# Side-chain swaps in a minibinder against a Fur family regulator

A phenylalanine on one of the target's helices lies where a loop and a helix of the binder both make contact. The target is a Fur family transcriptional regulator from Peptoniphilus, possibly one domain of it, and the binder is a 65-residue minibinder. All structures and outcomes here are computed, and none is measured in a lab.

Target sequence: MNEYKKLLKNHGLIVTKGRTHALEILKNSGVPLNVEEVFQKVDRKLVPNFTSLYRILNQLFEAGLLNKTIHQDGINYYEFKSPHHKHFIVCKICGTISEIKHCPMETFEKEVSEETGFTVEGHTVELQGICPKCQKDTNKI

Starting binder: QSLREQMVELARRHPAVIRALARDEDDGDADEGMTRAERLVILRFMDASGPNAPENAREILEAAQ

Structure prediction before any mutation:
């Protein structure tokens, strides 16, 4: 059974082989990828050209199936939007990326909704910090 | 070399790709023969342009003539 077909239908998208293939690649990646990195992994029979892939990833993001973040290289990175909200922290010295396993934002979103009257439809979180290795190096200076 | 200059040079080598961007359309074999470095230039251009990518691509085509 292809769970990706159900995801596409549930998010209002027509099922295509290119869309299901892109979702599969990003879910299996375990890390965010930019469009070129996804393009290196696609079956060209399913996603034949680079610009089609660019559109597919943006459509999946707009439908709520992917998270999108901007990295220091100025390029968008995409990741599969897990039901177990995953966020990342980036070391601003060495660039190491660590996964944040818990997302506390659901409670905060409820508070914001009550305070502002908005319906909160989601969030993006990008954290920067200094990893433990770089902290030790900084303390030695 | 600026991103704009890189895109103008790319438009001379791969005009069909830039025309497809300008029309906001897919062109099935437009990126055939492009290198990874060339695809990264297009990716930076598209991400920097956002919804203005078709208009910016038209300007690139005019500059490449």
């Amino acid at each position: 059974m292809n769970e990706y077909k159900k995801l596409l239908k549930n998010h209002g998208l027509i099922v295509t082989k290119g869309r299901t293939h892109a979702l599969e690649i990003l879910k299996n990646s375990g890390v965010p990828l930019n469009v070129e990195e996804v393009f290196q992994k696609v079956d060209r029979k399913l996603v034949p050209n680079f610009t089609s892939l660019y559109r597919i990833l943006n459509q999946l993001f707009e439908a709520g199936l992917l998270n999108k973040t901007i990295h220091q290289d100025g390029i968008n990175y995409y990741e599969f939007k897990s039901p177990h909200h995953k966020h990342f922290i980036v070391c601003k010295i060495c660039g190491t990326i660590s996964e944040i396993k818990h997302c506390p934002m659901e409670t905060f979103e409820k508070e914001v909704s009550e305070e502002t009257g908005f319906t909160v439809e989601g969030h993006t979180v990008e954290l920067q910090g200094i990893c433990p290795k770089c902290q030790k190096d900084t303390n030695k200076i | 070399q600026s991103l704009r200059e890189q895109m103008v040079e790319l438009a001379r080598r791969h005009p069909a790709v830039i025309r497809a961007l300008a029309r906001d359309e897919d062109d099935g074999d437009a990126d055939e023969g492009m290198t990874r470095a060339e695809r990264l230039v297009i990716l930076r251009f598209m991400d920097a342009s956002g919804p203005n990518a078709p208009e910016n691509a038209r300007e690139i085509l005019e500059a490449a003539q």

The binder's acidic loop runs past target Asn49, Phe50, Ser52 and Arg55, while its third helix lies against target Glu36, Phe50, Tyr54, Ile75 and Asn76. Each trial alters the incumbent, the best design so far, and its swaps are carried forward only if it ranks higher. Residues belong to the binder unless marked as the target's.

## Trial 1

Is D24N+D26P+R44K bad news for binding? No, the prediction is about level. Asn24 and Pro26 give up the salt bridges to target Arg55, and the hydrogen bond to target Ser52 goes too. Lys44 rests on target Ile75 as the arginine does. Those polar links appear dispensable in this combination.

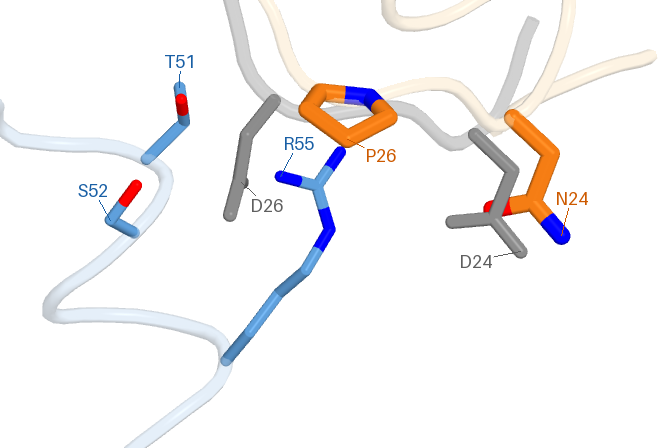
D24N+D26P near target Thr51, Ser52 and Arg55, with old side chains gray, new ones orange and target residues blue. The close-ups each come from a single predicted structure, whose polar contacts are dashed; the discussion ignores those that don't recur across predictions.

## Trial 2

Would E25D+D26L+L43K likely compromise the binder's hold? Yes, severely, in the prediction. No reliable pose emerges. Leu43 normally sits among target Val35, Phe50, Tyr54 and Ile75, so burying a charge there is a plausible cause, though the loop swaps may contribute.

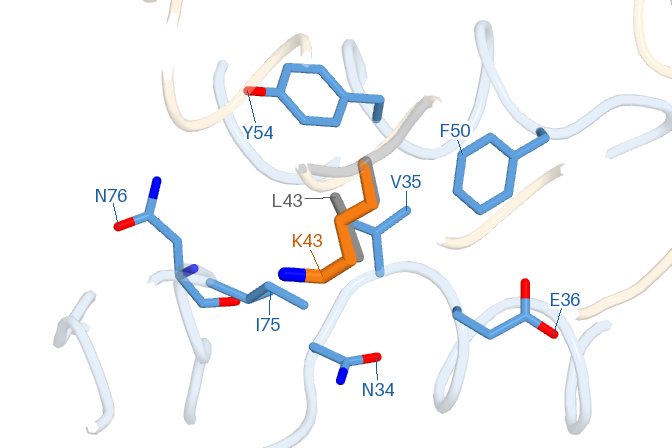
L43K laid onto the incumbent's pose, among target Val35, Phe50, Tyr54 and Ile75.

## Trial 3

Consider D24K. Does it raise, lower or preserve predicted binding? It roughly preserves it. The salt bridge to target Arg55 disappears, while Arg36 gains one with target Glu36. Since even a reversed charge is tolerated, position 24 seems to contribute little.

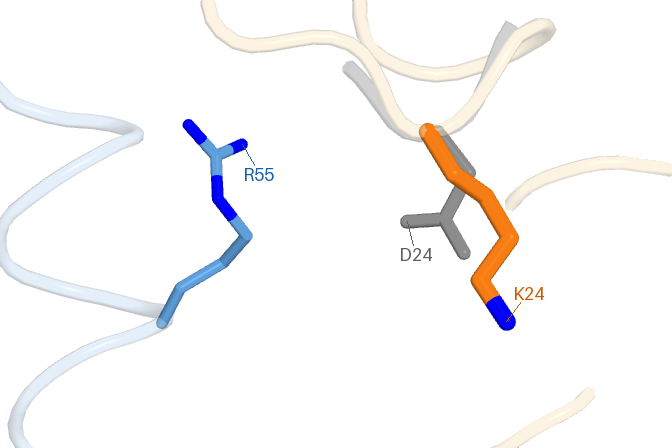
D24K beside target Arg55.

## Trial 4

Does E25Y+D31Y+R36N confer improved recognition of the target? No, modelled recognition worsens sharply. The binder's placement becomes uncertain. Asp31 normally hydrogen-bonds to the backbone of target Phe50, where a bulky ring may not fit, but this swap cannot be separated from its companions.

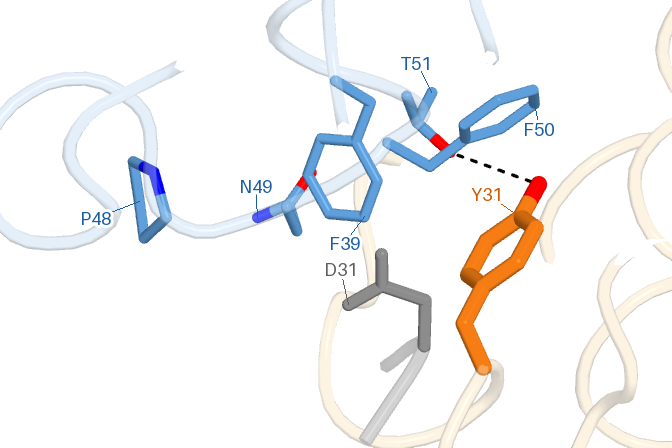
D31Y near target Asn49, Phe50 and Thr51.

## Trial 5

Does R39N compromise binding relative to the incumbent? Yes, the computed loss is large. Asn39 still touches target Glu36 and Phe50, but loses the salt bridge to that glutamate and the contact with target Phe39. A new bridge from Arg36 does not compensate, suggesting that arginine's reach and charge matter at position 39.

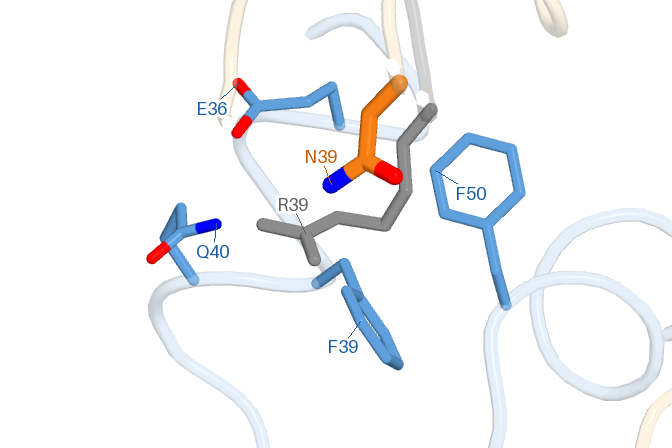
R39N among target Glu36, Phe39 and Phe50.

## Trial 6

Could E25Y+R44P+D47E cost the binder some of its grip? Yes, the predicted grip loosens greatly. There is no dependable pose to inspect. Proline may distort the third helix, and Glu47 may disturb hydrogen bonding to target Tyr54 and Asn76, but neither is tested alone.

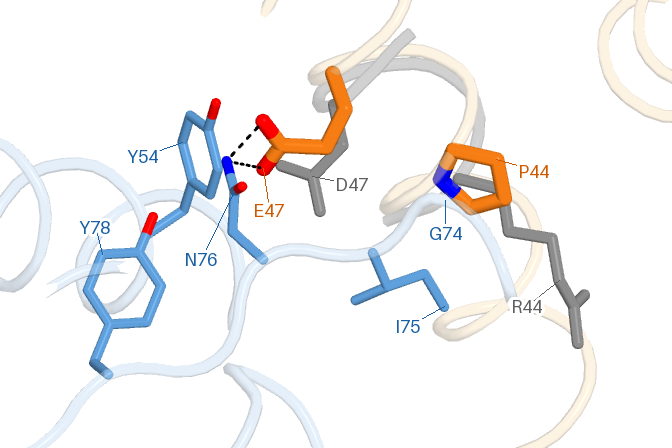
R44P+D47E near target Tyr54, Ile75 and Asn76.

## Trial 7

Is D26P+R39E+R44E bad news for binding? Yes, predicted binding suffers badly. The complex cannot be placed with confidence. Glu39 would face target Glu36, turning attraction into repulsion, although the other swaps may share the blame.

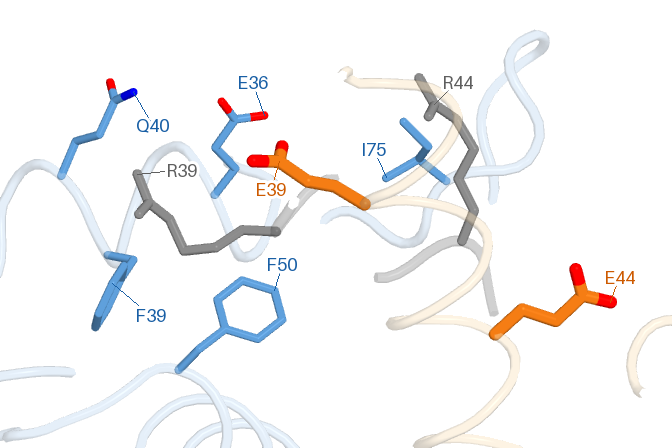
R39E+R44E near target Glu36, Phe50 and Ile75.

## Trial 8

Would R39V likely weaken the hold on the target? Yes, a much weaker hold is expected. Like asparagine, valine loses the salt bridge to target Glu36 and the contact with target Phe39. Leu43 also slips from target Asn34 and Ile75. A short side chain seems inadequate here, whether polar or hydrophobic.

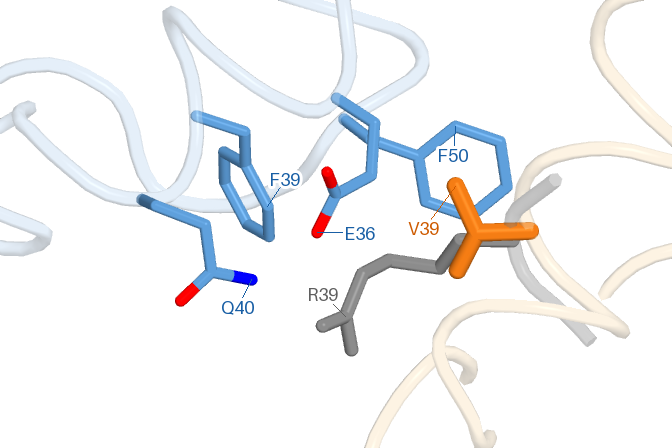
R39V among target Glu36, Phe39 and Phe50.

## Trial 9

Consider D27P+L40I+D47Q. Does predicted binding rise, fall or hold? It rises, and this variant becomes the incumbent. Pro27 settles against target Asn49, and Ile40 reaches target Ile75. Gln47 gives up side-chain hydrogen bonds to target Tyr54 and Asn76, keeps its bond to the latter's backbone and adds the backbone of target Gly74. Arg44 also bonds to the backbone of target Asp73. A closer fit along the target strand may help, but the credit belongs to the swaps jointly.

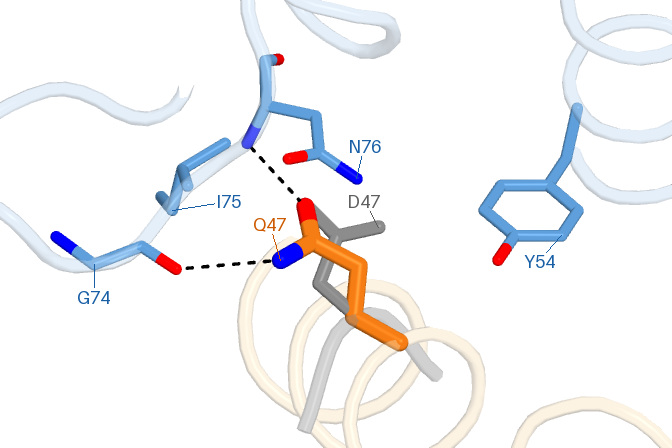
D47Q beside target Tyr54, Gly74, Ile75 and Asn76.

## Trial 10

Does E32A+L43M+Q47K improve recognition of the target? No, computed recognition worsens. Lys47 stays against the strand but loses the hydrogen bonds to the backbone of target Gly74 and Asn76, while Met43 leaves target Tyr54. Glu32 has little contact to lose, so the helix swaps are the likelier causes.

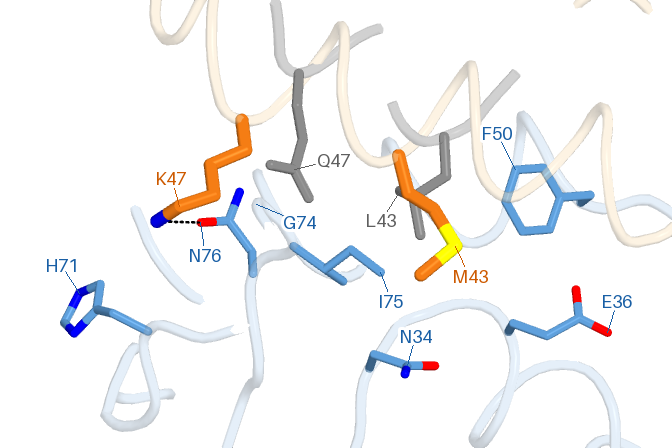
L43M+Q47K near target Phe50, Gly74, Ile75 and Asn76.

## Trial 11

Does L43M alone compromise binding relative to the incumbent? Yes, modelled binding falls. Methionine picks up target Asn34 but loses target Tyr54. Hydrophobicity is apparently not enough, and leucine's branched shape may fill this patch better.

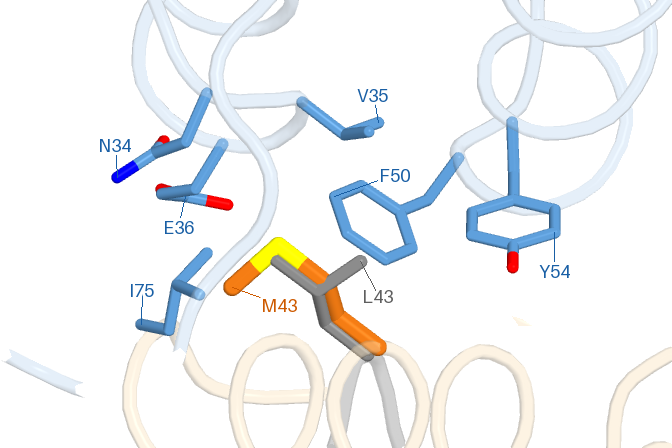
L43M among target Asn34, Val35, Phe50, Tyr54 and Ile75.

## Trial 12

Could G28S+D31T+M46H cost the binder some grip? Yes, a great deal, by prediction. No trustworthy pose remains. In the incumbent, Met46 leans on target Tyr54 and Asp31 bonds to target Arg44 and Phe50. Disturbing these, or restricting the loop by replacing its glycine, could be responsible.

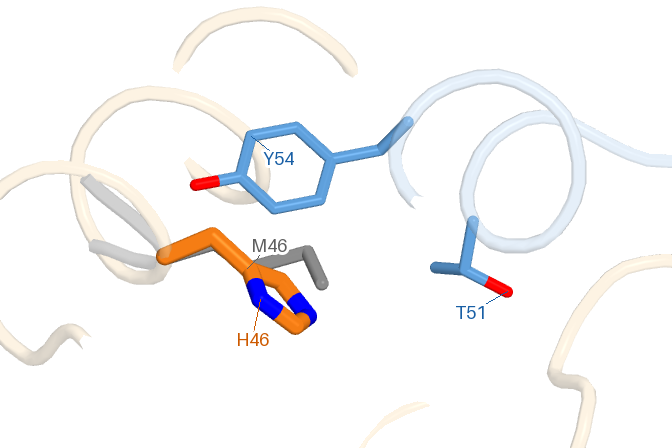
M46H laid onto the incumbent's pose, beside target Thr51 and Tyr54.

## Trial 13

Is L21D+D31E+Q47K bad news for binding? Yes, computed binding drops steeply. The binder finds no convincing position. Asp21 puts a charge where leucine touches target Thr51, and Lys47 lacks glutamine's hydrogen bonds in trial 10, but the result cannot be assigned to any one swap.

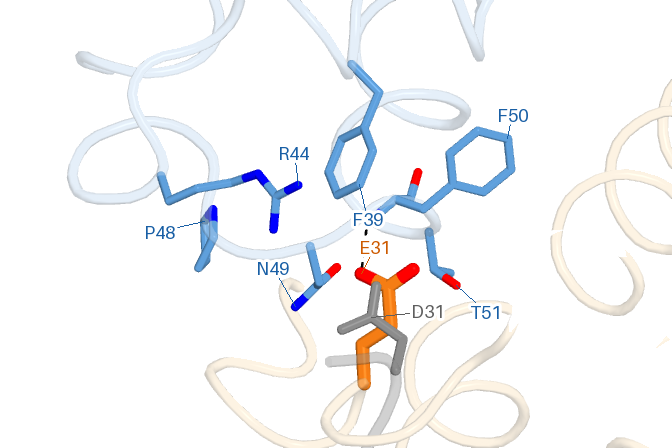
D31E near target Arg44, Asn49, Phe50 and Thr51.

## Trial 14

Would P27H+R36N+R44F likely compromise the hold? Yes, the modelled hold is far weaker. The pose is too uncertain to show why. The swaps put at risk Pro27's contact with target Asn49, Arg36's salt bridge to target Glu36 and Arg44's hydrogen bond to target Asp73.

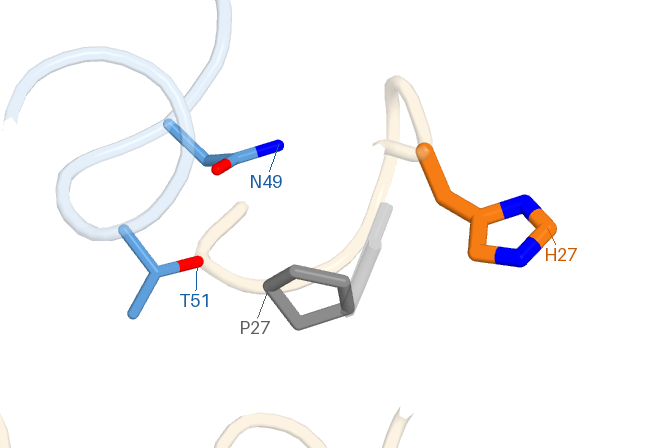
P27H laid onto the incumbent's pose, near target Asn49 and Thr51.

## Trial 15

Consider D31E alone. Does it raise, lower or preserve predicted binding? It raises it, and the swap joins the incumbent. Glu31 gives up the salt bridge to target Arg44 but keeps the backbone bond to target Phe50, now also resting against that residue. It adds hydrogen bonds to the backbone and side chain of target Thr51, probably thanks to its extra methylene. Trial 13 contains the same swap, showing how a poor combination can hide a useful change.

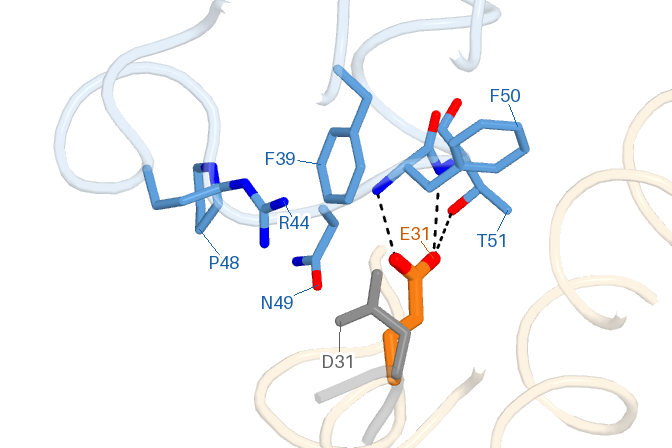
D31E near target Arg44, Asn49, Phe50 and Thr51.

## Trial 16

Does R36K confer improved recognition? No, predicted recognition is essentially unaffected. Lys36 still touches target Glu36, without the salt bridge or the contact with target Gln40. These interactions seem less important than those of Arg39.

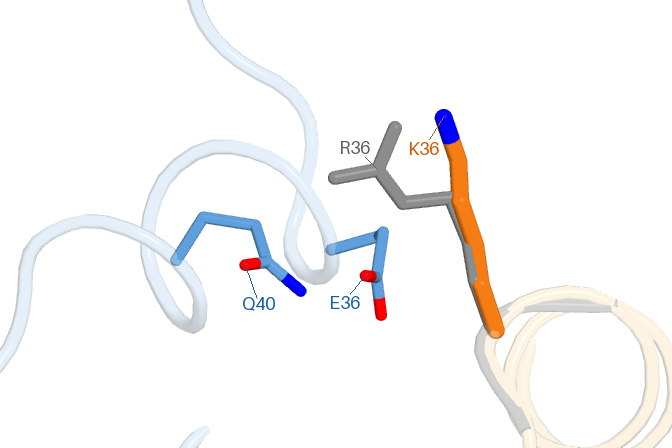
R36K beside target Glu36 and Gln40.

## Trial 17

Does D24Y+M46K+Q47N compromise binding relative to the incumbent? Yes, heavily, as computed. No reliable arrangement is found. Lys46 would bring charge against target Tyr54, and Asn47 may fall short of the target strand. Position 24 tolerates other changes, which casts suspicion on the helix swaps without proving the case.

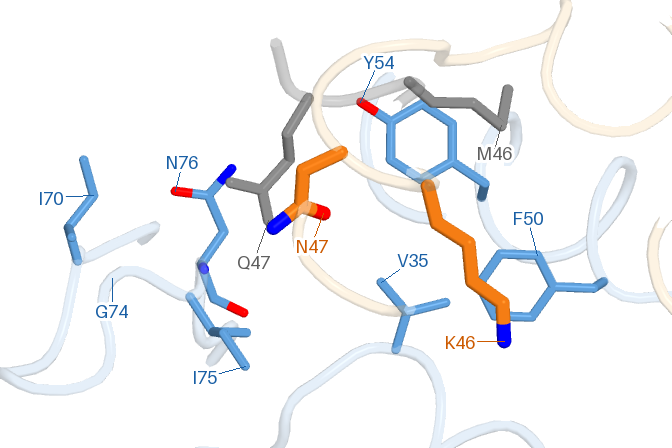
M46K+Q47N near target Tyr54, Gly74, Ile75 and Asn76.

## Trial 18

Could E31S cost the binder some of its grip? Yes, the modelled grip loosens dramatically. Serine only grazes target Asn49 and loses the hydrogen bonds to target Phe50 and Thr51. Gly28 and Met46 lose backbone hydrogen bonds too, suggesting that Glu31 steadies the wider interface.

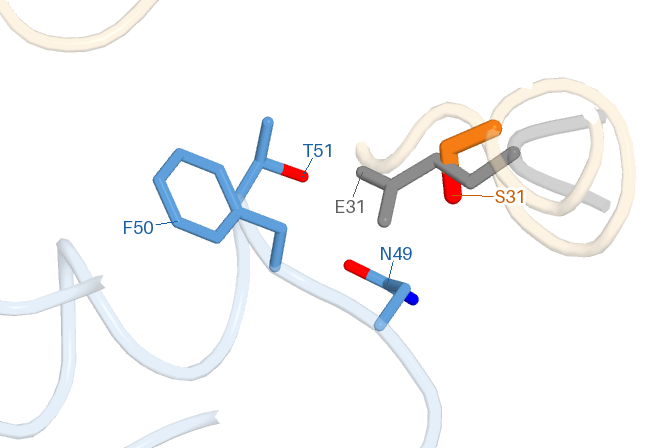
E31S beside target Asn49, Phe50 and Thr51.

## Trial 19

Is Q47V bad news for binding? Yes, predicted binding suffers greatly. Valine touches target Ile75, but its side chain cannot hydrogen-bond to the backbone of target Gly74 or Asn76. Pro27 and Gly28 also part from target Asn49. This strand edge appears to need a polar partner.

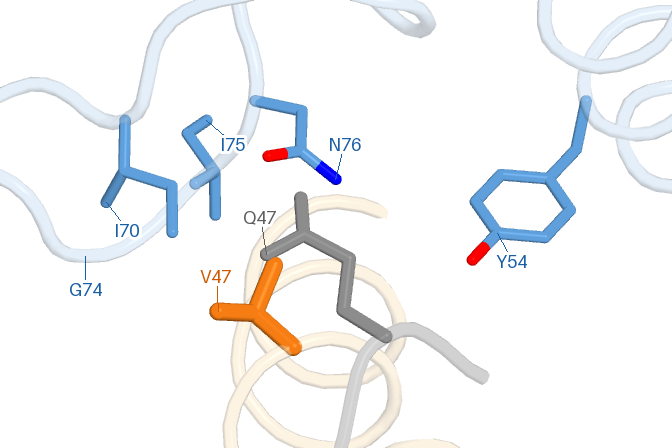
Q47V near target Gly74, Ile75 and Asn76.

## What this target wants from a binder

The best design comes from trial 15 and carries D27P+D31E+L40I+D47Q. It ranks far above the start, with a confidently predicted interface.

Final binder: QSLREQMVELARRHPAVIRALARDEDPGDAEEGMTRAERIVILRFMQASGPNAPENAREILEAAQ

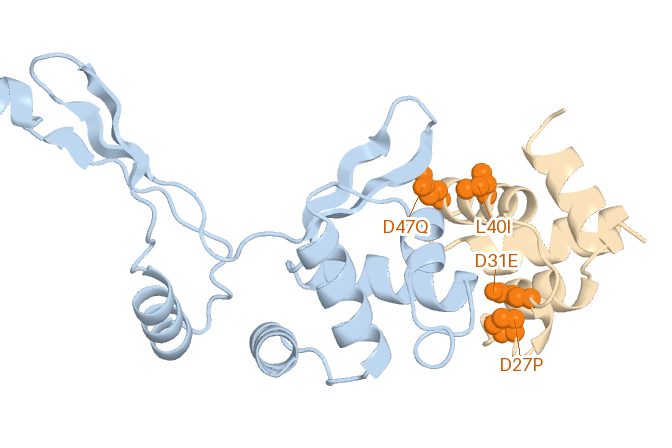
The final complex, with the target pale blue, the binder pale orange and side chains that differ from the start as orange spheres.

The predictions favor a hydrophobic center flanked by long polar side chains. Leucine at 43 fits among target Val35, Phe50, Tyr54 and Ile75. Arginine at 39 pairs with target Glu36 while lying against target Phe39 and Phe50. Glutamate at 31 hydrogen-bonds to target Phe50 and Thr51, and glutamine at 47 to the backbone of target Gly74 and Asn76. Pro27, Ile40 and Met46 belong to the favored design, though their separate contributions are untested.

The predictions disfavor short side chains at 31 and 39, methionine at 43 and valine at 47. Lysine at 43 or 46, glutamate at 39 and proline within the third helix also look risky, on the evidence of combinations only. Positions 24 and 36 offer more freedom, as each gives up a salt bridge with little computed effect.